Fitting an antibody to an acidic surface

How does a protein grip a surface crowded with negative charge? Carboxylates are comfortable in water, and a binder that covers them must repay the lost hydration with salt bridges or hydrogen bonds. On our target, a DUF7716 domain-containing protein from Bacteroides, they are interspersed with tyrosines and aliphatic side chains, so the chemistry changes over short distances. All the complexes discussed here are models, and every binding outcome is a prediction drawn from them, with nothing measured.

The target sequence is: MKEFGTIGDLINAYKAIPCDAYIYCSKSVIETENLENGKYLVIESEEEDGYVETEDGEVPKQAYDLGMSSLVDVETFKDILSFQYKLNPKTLYKDCIKAIEYYLSNDDFLDE

The starting binder, an antibody Fv, is: VH: QVQLQESGPGLVKPSETLSLTCTVSGFKMYFLSLHWVRQAPGKGLEWLGVISKTGKPYYNTPFTSRLTISVDTSKNQFSLKLSSVTAADTAVYYCARSVRKYLHHWGQGTLVTVSS VL: EIVLTQSPDFQSVTPKEKVTITCRASQSVAKNLHWYQQKPDQSPKLLIKHASHLRSGIPSRFSGSGSGTDFTLTINSLEAEDAATYYCQQRKNKKPTFGQGTKLEIK

Computed backbone of the complex, before any changes:
Amino acid sequence: MKEFGTIGDLINAYKAIPCDAYIYCSKSVIETENLENGKYLVIESEEEDGYVETEDGEVPKQAYDLGMSSLVDVETFKDILSFQYKLNPKTLYKDCIKAIEYYLSNDDFLDE
Amino acid sequence: QVQLQESGPGLVKPSETLSLTCTVSGFKMYFLSLHWVRQAPGKGLEWLGVISKTGKPYYNTPFTSRLTISVDTSKNQFSLKLSSVTAADTAVYYCARSVRKYLHHWGQGTLVTVSS
Amino acid sequence: EIVLTQSPDFQSVTPKEKVTITCRASQSVAKNLHWYQQKPDQSPKLLIKHASHLRSGIPSRFSGSGSGTDFTLTINSLEAEDAATYYCQQRKNKKPTFGQGTKLEIK
């Protein structure tokens, strides 16, 4: 599993992150609905173990012990960013944030 | 503890509007979606649509002209309206919560019969 | 639209047998394939998420495998309580779709 200190670190690494993995985040990210308010953890599917039921779904024990909540699978995360860059090759960091937040809120890609 | 409960009339006349409510308790409305799924007697599961907490709905294509899904976040209630119903709309209607790509929590379902 | 085709539609089974149910997607869904169990007069119950991860509290006799287009649900030693209808579901994108269902009955 790999830790990322900011959402920016995760965005910058998005092409390199293994597809068969899940992204977890600090509970503060979920509670404030602000991607910049916490840290991130990527766990490959084969490394997940000991799932714990939470009000926001199941998390593996590794994430639960670190106080993390589920955010999104890596394949979807890559698709959000790839779709955004395809729409606008000059996509900025703030546009990436907007696109991710839009997807998490609407189950749809931002088309602007 | 997450709980979802569908409610509404069990009998609706043809050509009228089917109206259902899903009341939700035991979770916060962060980054979540609520789905409506139905199941005709003896048949499989049919997805109707989804709504996020922002109130933006997305409908399954066959239902776009007849289906309205809405949310009242102050009451933790989600609503479904299906207009111009026929006997083909007779089904058990479920609401289900999605946090990720799967439907983690399901209501008990409510049977709606469309009959004269 | 991504179509899921399950096989078989129906199977009469004997307790203690190994049972295998397949789900084929019309296009790749990677690991975004989930399995549900529905007993008579009950709502569906999530069994397996992301192709292979058992939901908390599901017996270890259930397992899932696959990626891309071909997926399998296995019950390694069937119990009478496993008589139910099983659905696969994908949501690679915005619209989830379900397989047509596989009904298991005890002989």
């Amino acid at each position: 599993m790999k830790e990322f200190g900011t959402i920016g670190d995760l965005i910058n690494a998005y092409k390199a992150i293994p597809c068969d993995a899940y992204i977890y985040c600090s509970k503060s990210v979920i509670e404030t609905e602000n991607l910049e308010n916490g840290k991130y953890l990527v766990i490959e599917s084969e490394e997940e173990d000991g799932y714990v039921e939470t009000e926001d779904g199941e998390v593996p024990k590794q994430a639960y012990d670190l106080g993390m909540s589920s955010l999104v699978d890596v394949e979807t995360f890559k698709d959000i960013l790839s779709f955004q860059y395809k729409l606008n090759p000059k996509t900025l960091y703030k546009d990436c944030i907007k696109a991710i937040e839009y997807y998490l809120s609407n189950d749809d890609f931002l088309d602007e | 503890q997450v709980q979802l409960q569908e409610s509404g009339p069990g009998l609706v006349k043809p050509s009228e509007t089917l109206s259902l409510t899903c009341t939700v308790s035991g979770f916060k409305m962060y980054f979540l979606s609520l789905h409506w799924v139905r199941q005709a007697p003896g048949k499989g599961l049919e997805w109707l649509g989804v709504i996020s907490k922002t109130g933006k709905p997305y409908y399954n294509t066959p239902f776009t002209s007849r289906l309205t899904i809405s949310v009242d976040t102050s009451k933790n209630q989600f609503s479904l309206k299906l207009s111009s119903v026929t006997a083909a709309d007779t089904a058990v209607y479920y609401c289900a919560r999605s946090v990720r790509k799967y439907l983690h929590h399901w209501g008990q379902g409510t049977l709606v019969t469309v009959s004269s | 639209e991504i179509v899921l085709t399950q096989s078989p539609d129906f199977q009469s089974v004997t307790p203690k047998e190994k049972v295998t149910i397949t789900c084929r997607a019309s296009q790749s869904v990677a690991k975004n394939l989930h399995w549900y169990q529905q007993k008579p007069d009950q709502s569906p119950k999530l069994l397996i998420k992301h192709a292979s991860h058992l939901r908390s509290g599901i017996p270890s006799r259930f397992s899932g495998s696959g990626s891309g287009t071909d997926f399998t649900l296995t019950i390694n030693s069937l119990e009478a309580e496993d008589a139910a209808t099983y659905y696969c579901q994908q949501r690679k994108n915005k619209k989830p779709t379900f397989g047509q269902g596989t009904k298991l009955e005890i002989k």

Residues are numbered sequentially along each chain, with no antibody numbering scheme, and binder residues carry the label VH or VL. Each mutant is made from the best design so far, the parent, and compared with it.

What happens with VH Y30L + R100Y, which puts leucine in CDR-H1 and an aromatic ring in CDR-H3? Predicted affinity is lower, and the parent stays. In the parent, VH Y30 rests against target I30, while VH R100 lies against target Y22 and S70 and hydrogen-bonds to the serine. The mutant cannot be placed reliably on the target, so its contacts are unknown. A rigid ring may fit poorly where a flexible chain lay, but the leucine could also be responsible.

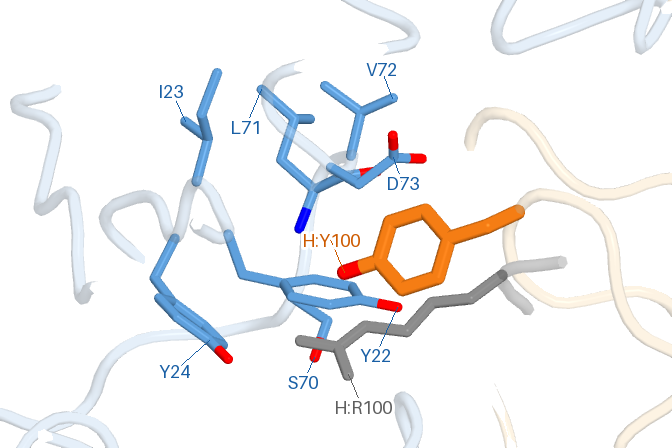
VH R100Y is shown near target Y22, Y24, S70 and V72, with the old side chain gray, the new one orange and target residues blue, as in all the close-ups. Here and below, any dashes link polar atoms that lie close in one sampled model; the description keeps to bonds found in a majority of the models.

What if VL R55E + R91Q reverses one positive charge and neutralizes another? This mutant underperforms in silico. VL R55, in CDR-L2, forms a salt bridge with target E53 and leans on E58, and VL R91, in CDR-L3, pairs with target D107. No dependable binding geometry emerges for the mutant. Neither new residue can form a salt bridge with an acid, and the glutamate would probably be repelled, although we cannot apportion the loss.

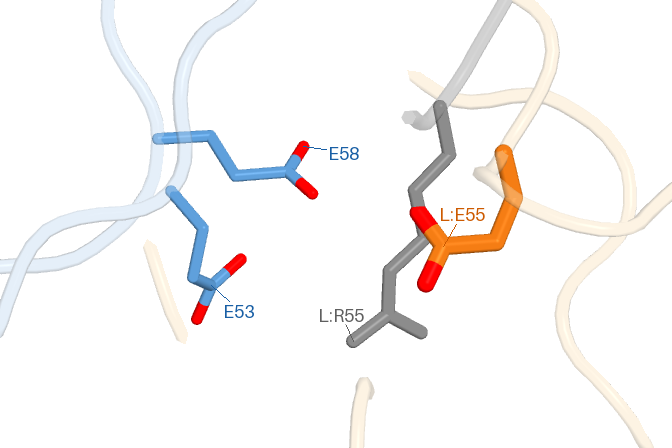
VL R55E is shown with target E53 and E58.

How does VL R91N fare by itself? It is predicted to weaken binding. The arginine lies along target D107 and balances its charge, whereas asparagine is neutral and much shorter. The mutant's placement is uncertain, but a single substitution ties the loss to this position, most likely through the missing salt bridge.

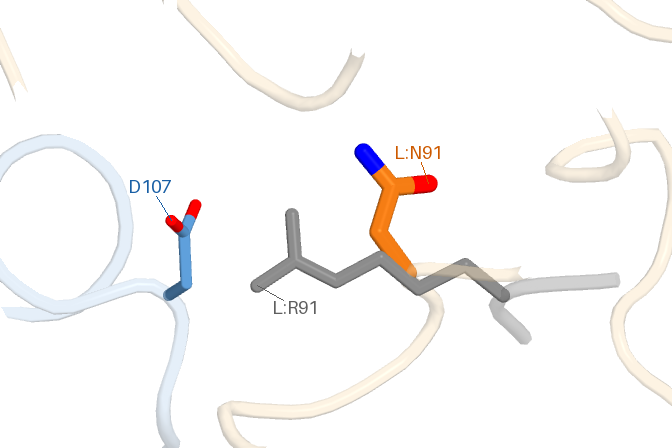
VL R91N is shown with target D107.

What should we expect from VL R55N + N93L? The modelled interaction gets weaker. VL N93, in CDR-L3, has no lasting contact with the target in the parent, whereas VL R55 pairs with target E53. Losing that pairing is the simpler explanation, and would mean that removing the charge is costly even without reversing it. With no trustworthy model of the bound mutant, though, an effect of leucine on its loop remains possible.

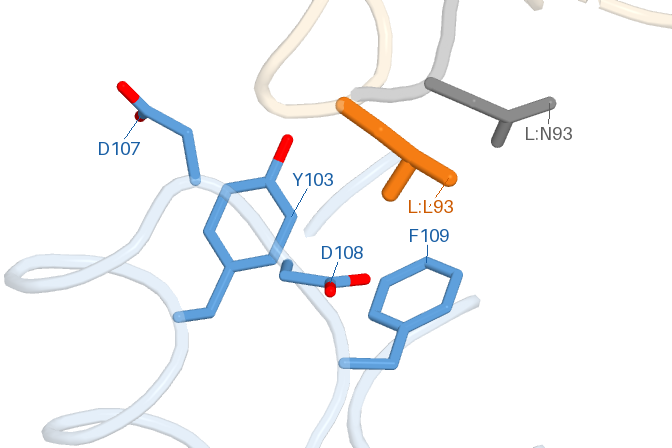
VL N93L is shown with target Y103, D107, D108 and F109.

What comes of shrinking a CDR-H1 tyrosine with VH Y30S? Predicted affinity is about the same, and the parent is kept. The tyrosine rests on target I30. Serine still touches I30, hydrogen-bonds to its backbone and also meets target E33. These contacts may make up for the missing ring, which suggests that the position can be filled in more than one way.

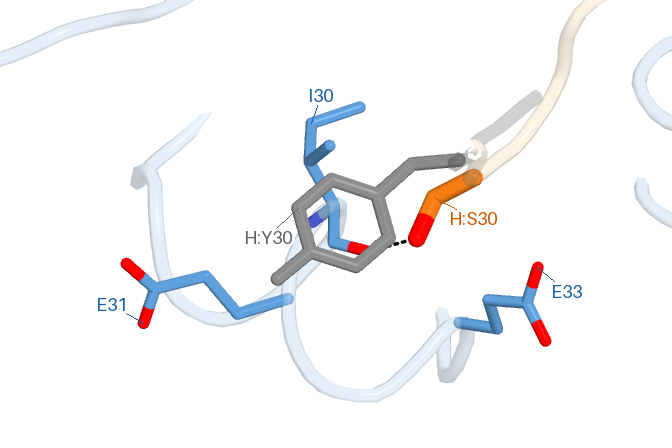
VH Y30S is shown with target I30, E31 and E33.

And VL S56D, which places an acid in CDR-L2? Here predicted affinity is lower. VL S56 uses its backbone to hydrogen-bond to target E58. Aspartate has the same backbone, but would bring a carboxylate close to that glutamate. Repulsion is a reasonable inference, although the mutant yields no bound structure firm enough to check it.

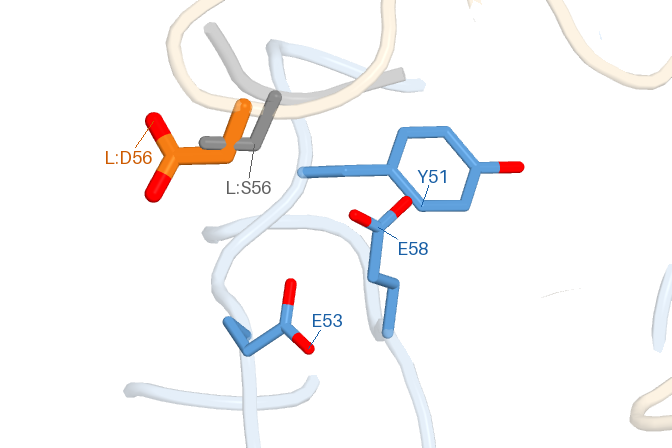
VL S56D is shown with target Y51, E53 and E58.

How does the binder respond to VL R55Y + K92P? The pair is predicted to weaken binding, so the starting design remains the parent. Tyrosine might lie against target E58 as VL R55 does, but it offers no charge to target E53. VL K92 has no stable partner on the target, yet proline there could reshape CDR-L3 right beside VL R91. The mutant's contacts are unresolved, leaving both explanations open.

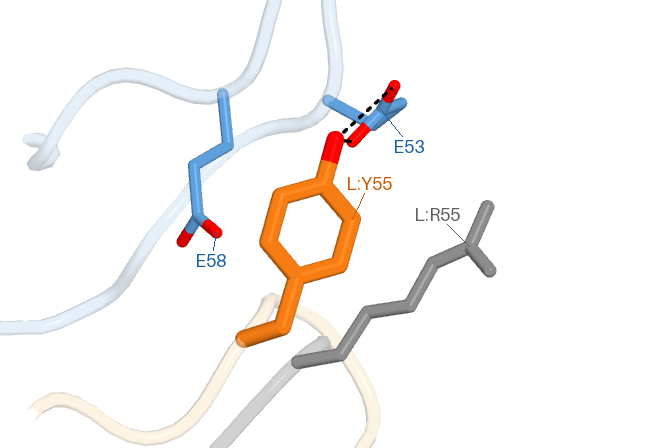
VL R55Y is shown with target E53 and E58.

What does adding a hydroxyl to CDR-L1 do, as in VL A30S? The modelled interaction gets stronger, and this mutant becomes the parent. Alanine and serine both merely graze target E75. Elsewhere, VH K101 gains a hydrogen bond to target T76, and VH S52 loses one to the backbone of target S105. A small polar group may suit the surroundings of a carboxylate, but the contacts do not clearly explain the gain.

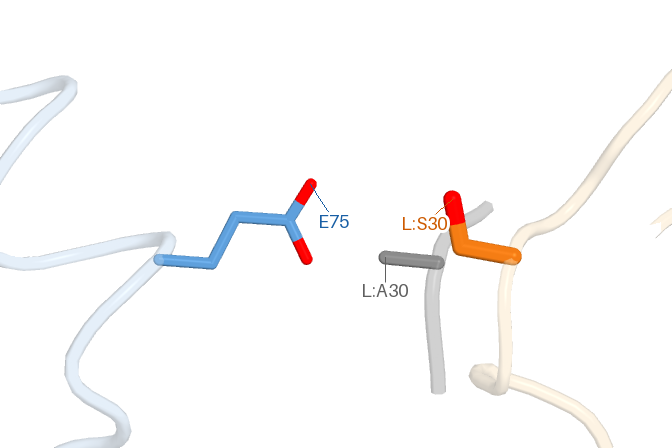
VL A30S is shown with target E75.

Where does VH F31L + S52N take us? Predicted affinity is far lower. In the parent, VH F31 in CDR-H1 presses against target L104, and VH S52 in CDR-H2 sits against target N106. Leucine keeps the hydrophobic character but lacks the broad ring, while asparagine needs more room than serine. Poorer packing at either place is plausible, but the mutant finds no convincing position on the target that would let us decide.

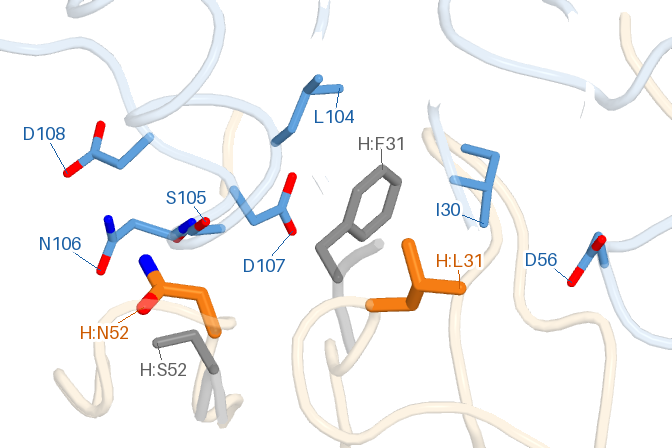
VH F31L + S52N is laid onto the parent's pose, with target I30, L104, S105 and N106 among the residues drawn.

What if that leucine has a different companion, in VH K28T + F31L? The mutant underperforms its parent in silico and is set aside. VH L31 holds no steady contact where phenylalanine met target L104, and VH residue 28 only brushes target E55 and D56, whether lysine or threonine. CDR-H2 picks up contacts with target S105 and N106, while VH S33 loses touch with target D107. Since both mutants containing VH F31L fall behind, the ring probably matters, though neither tests it alone.

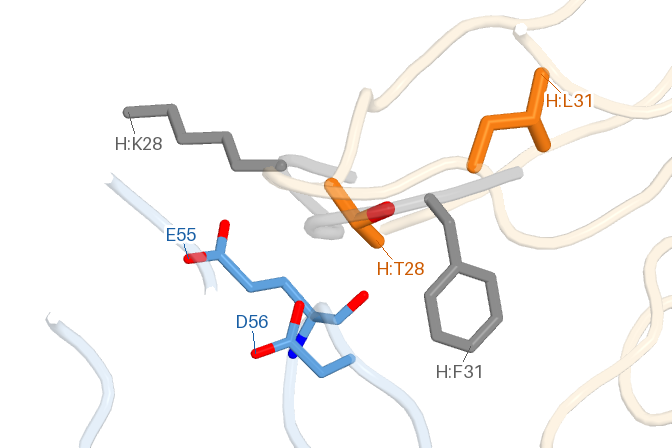
VH K28T + F31L is shown with target E55 and D56, the parent laid onto the mutant's pose.

What about changing neighbors in CDR-L2 with VL R55P + S56Y? The modelled interaction gets much weaker. In the parent, VL R55 forms its salt bridge with target E53, and VL S56 now nestles against target Y51 and hydrogen-bonds to E58 through both backbone and side chain. Proline removes the charge and constrains the loop, and tyrosine may be too large for the serine's place. These remain inferences, since the mutant's binding mode is unclear.

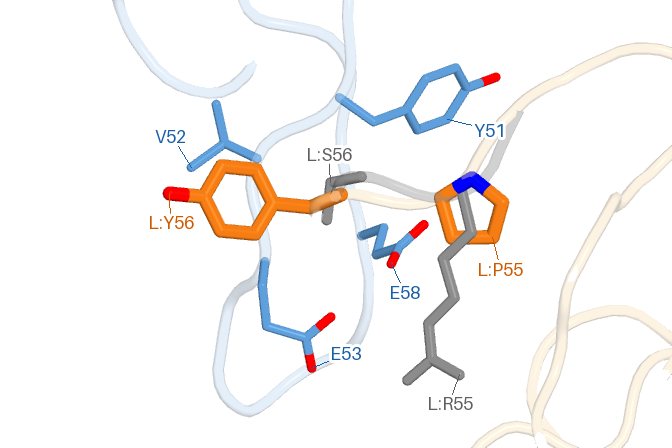
VL R55P + S56Y is shown with target Y51, V52, E53 and E58.

Which way does VL H53A + K92L go? It outperforms the parent in silico, and both substitutions are carried forward. VL H53, in CDR-L2, touches target S45 and Y51 and hydrogen-bonds to the tyrosine, whereas alanine keeps only the packing against Y51. VL K92 skims target E75, and leucine has no persistent contact. Meanwhile VH H104 settles against target E53. The histidine's hydrogen bond appears dispensable, perhaps because it barely repays the water it displaces, but the contacts do not reveal which substitution helps.

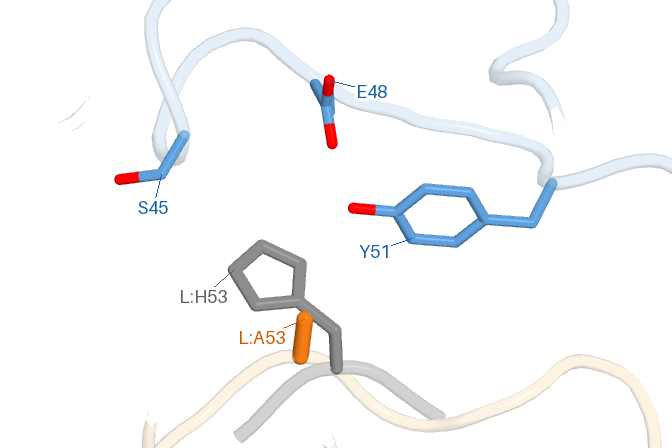
VL H53A is shown with target S45, E48 and Y51.

What happens when VL A53R puts a long, positive side chain at that same position? Predicted affinity is essentially unchanged, so alanine stays. Where alanine simply touches target Y51, arginine reaches target Y22, hydrogen-bonds to Y24 and Y51, and forms a salt bridge with E48. The framework residue VL K49, however, loses its contact with target Y51. That loss, with the cost of dehydrating and immobilizing arginine, may cancel the gains. A richer set of contacts need not mean tighter predicted binding.

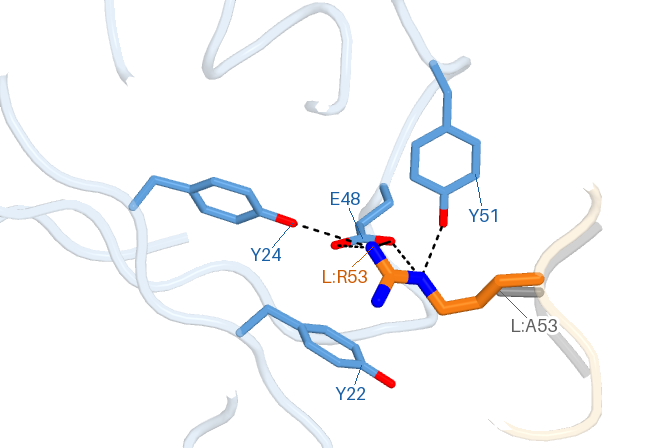
VL A53R is shown with target Y22, Y24, E48 and Y51.

How about VH M29K + VL K94R, which adds a positive charge to CDR-H1 and exchanges one in CDR-L3? The combination is predicted to weaken binding and is dropped. VH M29 has no regular target partner, but the lysine reaches target E33. VH Y30 gains contacts with target E33, N34 and L104, while VH K53 loses its salt bridge to E33. At VL position 94, arginine stays against target D108 and trades a hydrogen bond to the D107 backbone for a salt bridge with D108. The new lysine may disturb an existing charge pair, though the two substitutions cannot be separated.

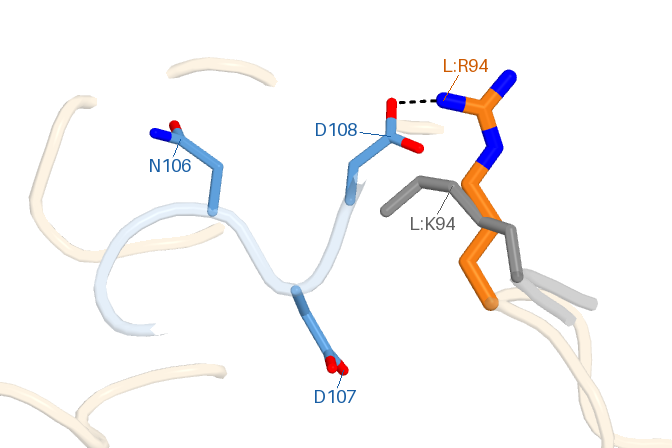
VL K94R is shown with target N106, D107 and D108.

What follows from VH R100M + VL K94H, which replaces a basic residue in each CDR3? Predicted affinity is higher, and the mutant becomes the parent. In the outgoing parent, VH R100 touches only target V72. Methionine spreads across target Y22, Y24, S70, L71 and V72, a largely nonpolar patch on the strands. VL H94 only grazes target N106 and D107, giving up the lysine's hold on the D107 backbone and on D108. A flexible, uncharged chain fitting the patch is the likeliest explanation, and might be what the earlier tyrosine could not supply, but neither replacement of VH R100 is tested alone.

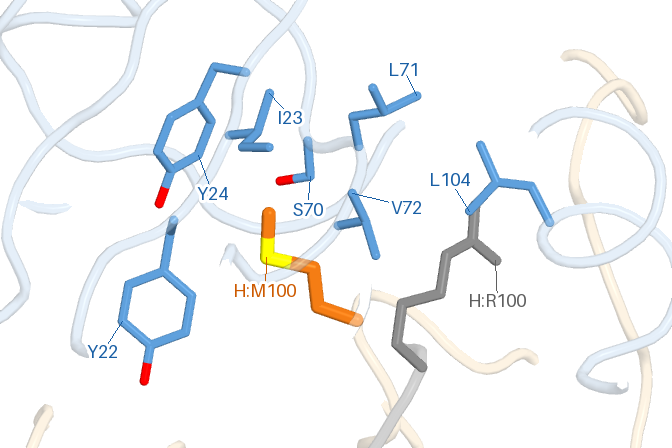
VH R100M is shown with target Y22, I23, Y24, S70, L71, V72 and L104.

That mutant is the best design overall, carrying VH R100M and VL A30S + H53A + K92L + K94H. Its predicted affinity is far higher than that of the starting design, and its interface is modelled with moderate confidence. In this model, VL S30 does hydrogen-bond to target E75, and VH F31 lies among target I30, L35, L71 and L104.

Its sequence is: VH: QVQLQESGPGLVKPSETLSLTCTVSGFKMYFLSLHWVRQAPGKGLEWLGVISKTGKPYYNTPFTSRLTISVDTSKNQFSLKLSSVTAADTAVYYCARSVMKYLHHWGQGTLVTVSS VL: EIVLTQSPDFQSVTPKEKVTITCRASQSVSKNLHWYQQKPDQSPKLLIKHASALRSGIPSRFSGSGSGTDFTLTINSLEAEDAATYYCQQRLNHKPTFGQGTKLEIK

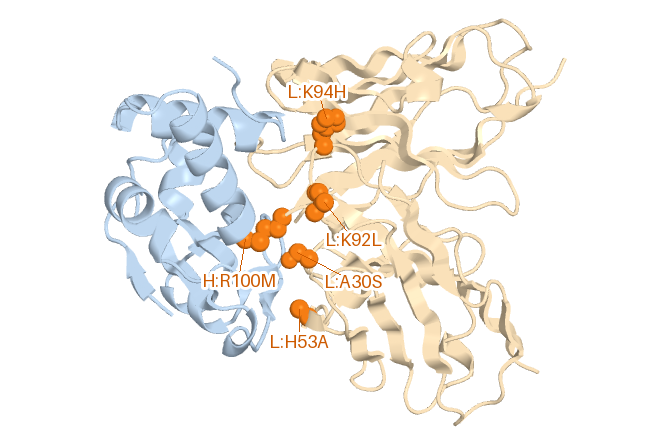
The whole final complex is shown with the target pale blue, the binder pale orange and the side chains that differ from the start as orange spheres.

So what does this target want from a binder? The predictions favor positive charges placed against particular acids. Arginine at VL 91, facing target D107, has the most direct support, and every mutant that replaces arginine at VL 55, facing target E53, does worse, though always with a second substitution. VH K53 and R97 and VL K31 and K49 also form salt bridges in the final model, but are untested. Over the nonpolar patches, the predictions favor an aromatic ring at VH 31 and flexible methionine at VH 100, both on the evidence of paired substitutions. Small, polar serine suits VL 30 and VL 56, while VH 30 and VL 53 accept quite different sizes.

The predictions argue against acids near target E53 and E58 and, less directly, against proline in CDR-L2 or CDR-L3 and bulk at VL 56. They give no support to adding positive charge merely because the target is acidic. They favor a binder that keeps its key salt bridges and covers the nonpolar surface between them with side chains that fit.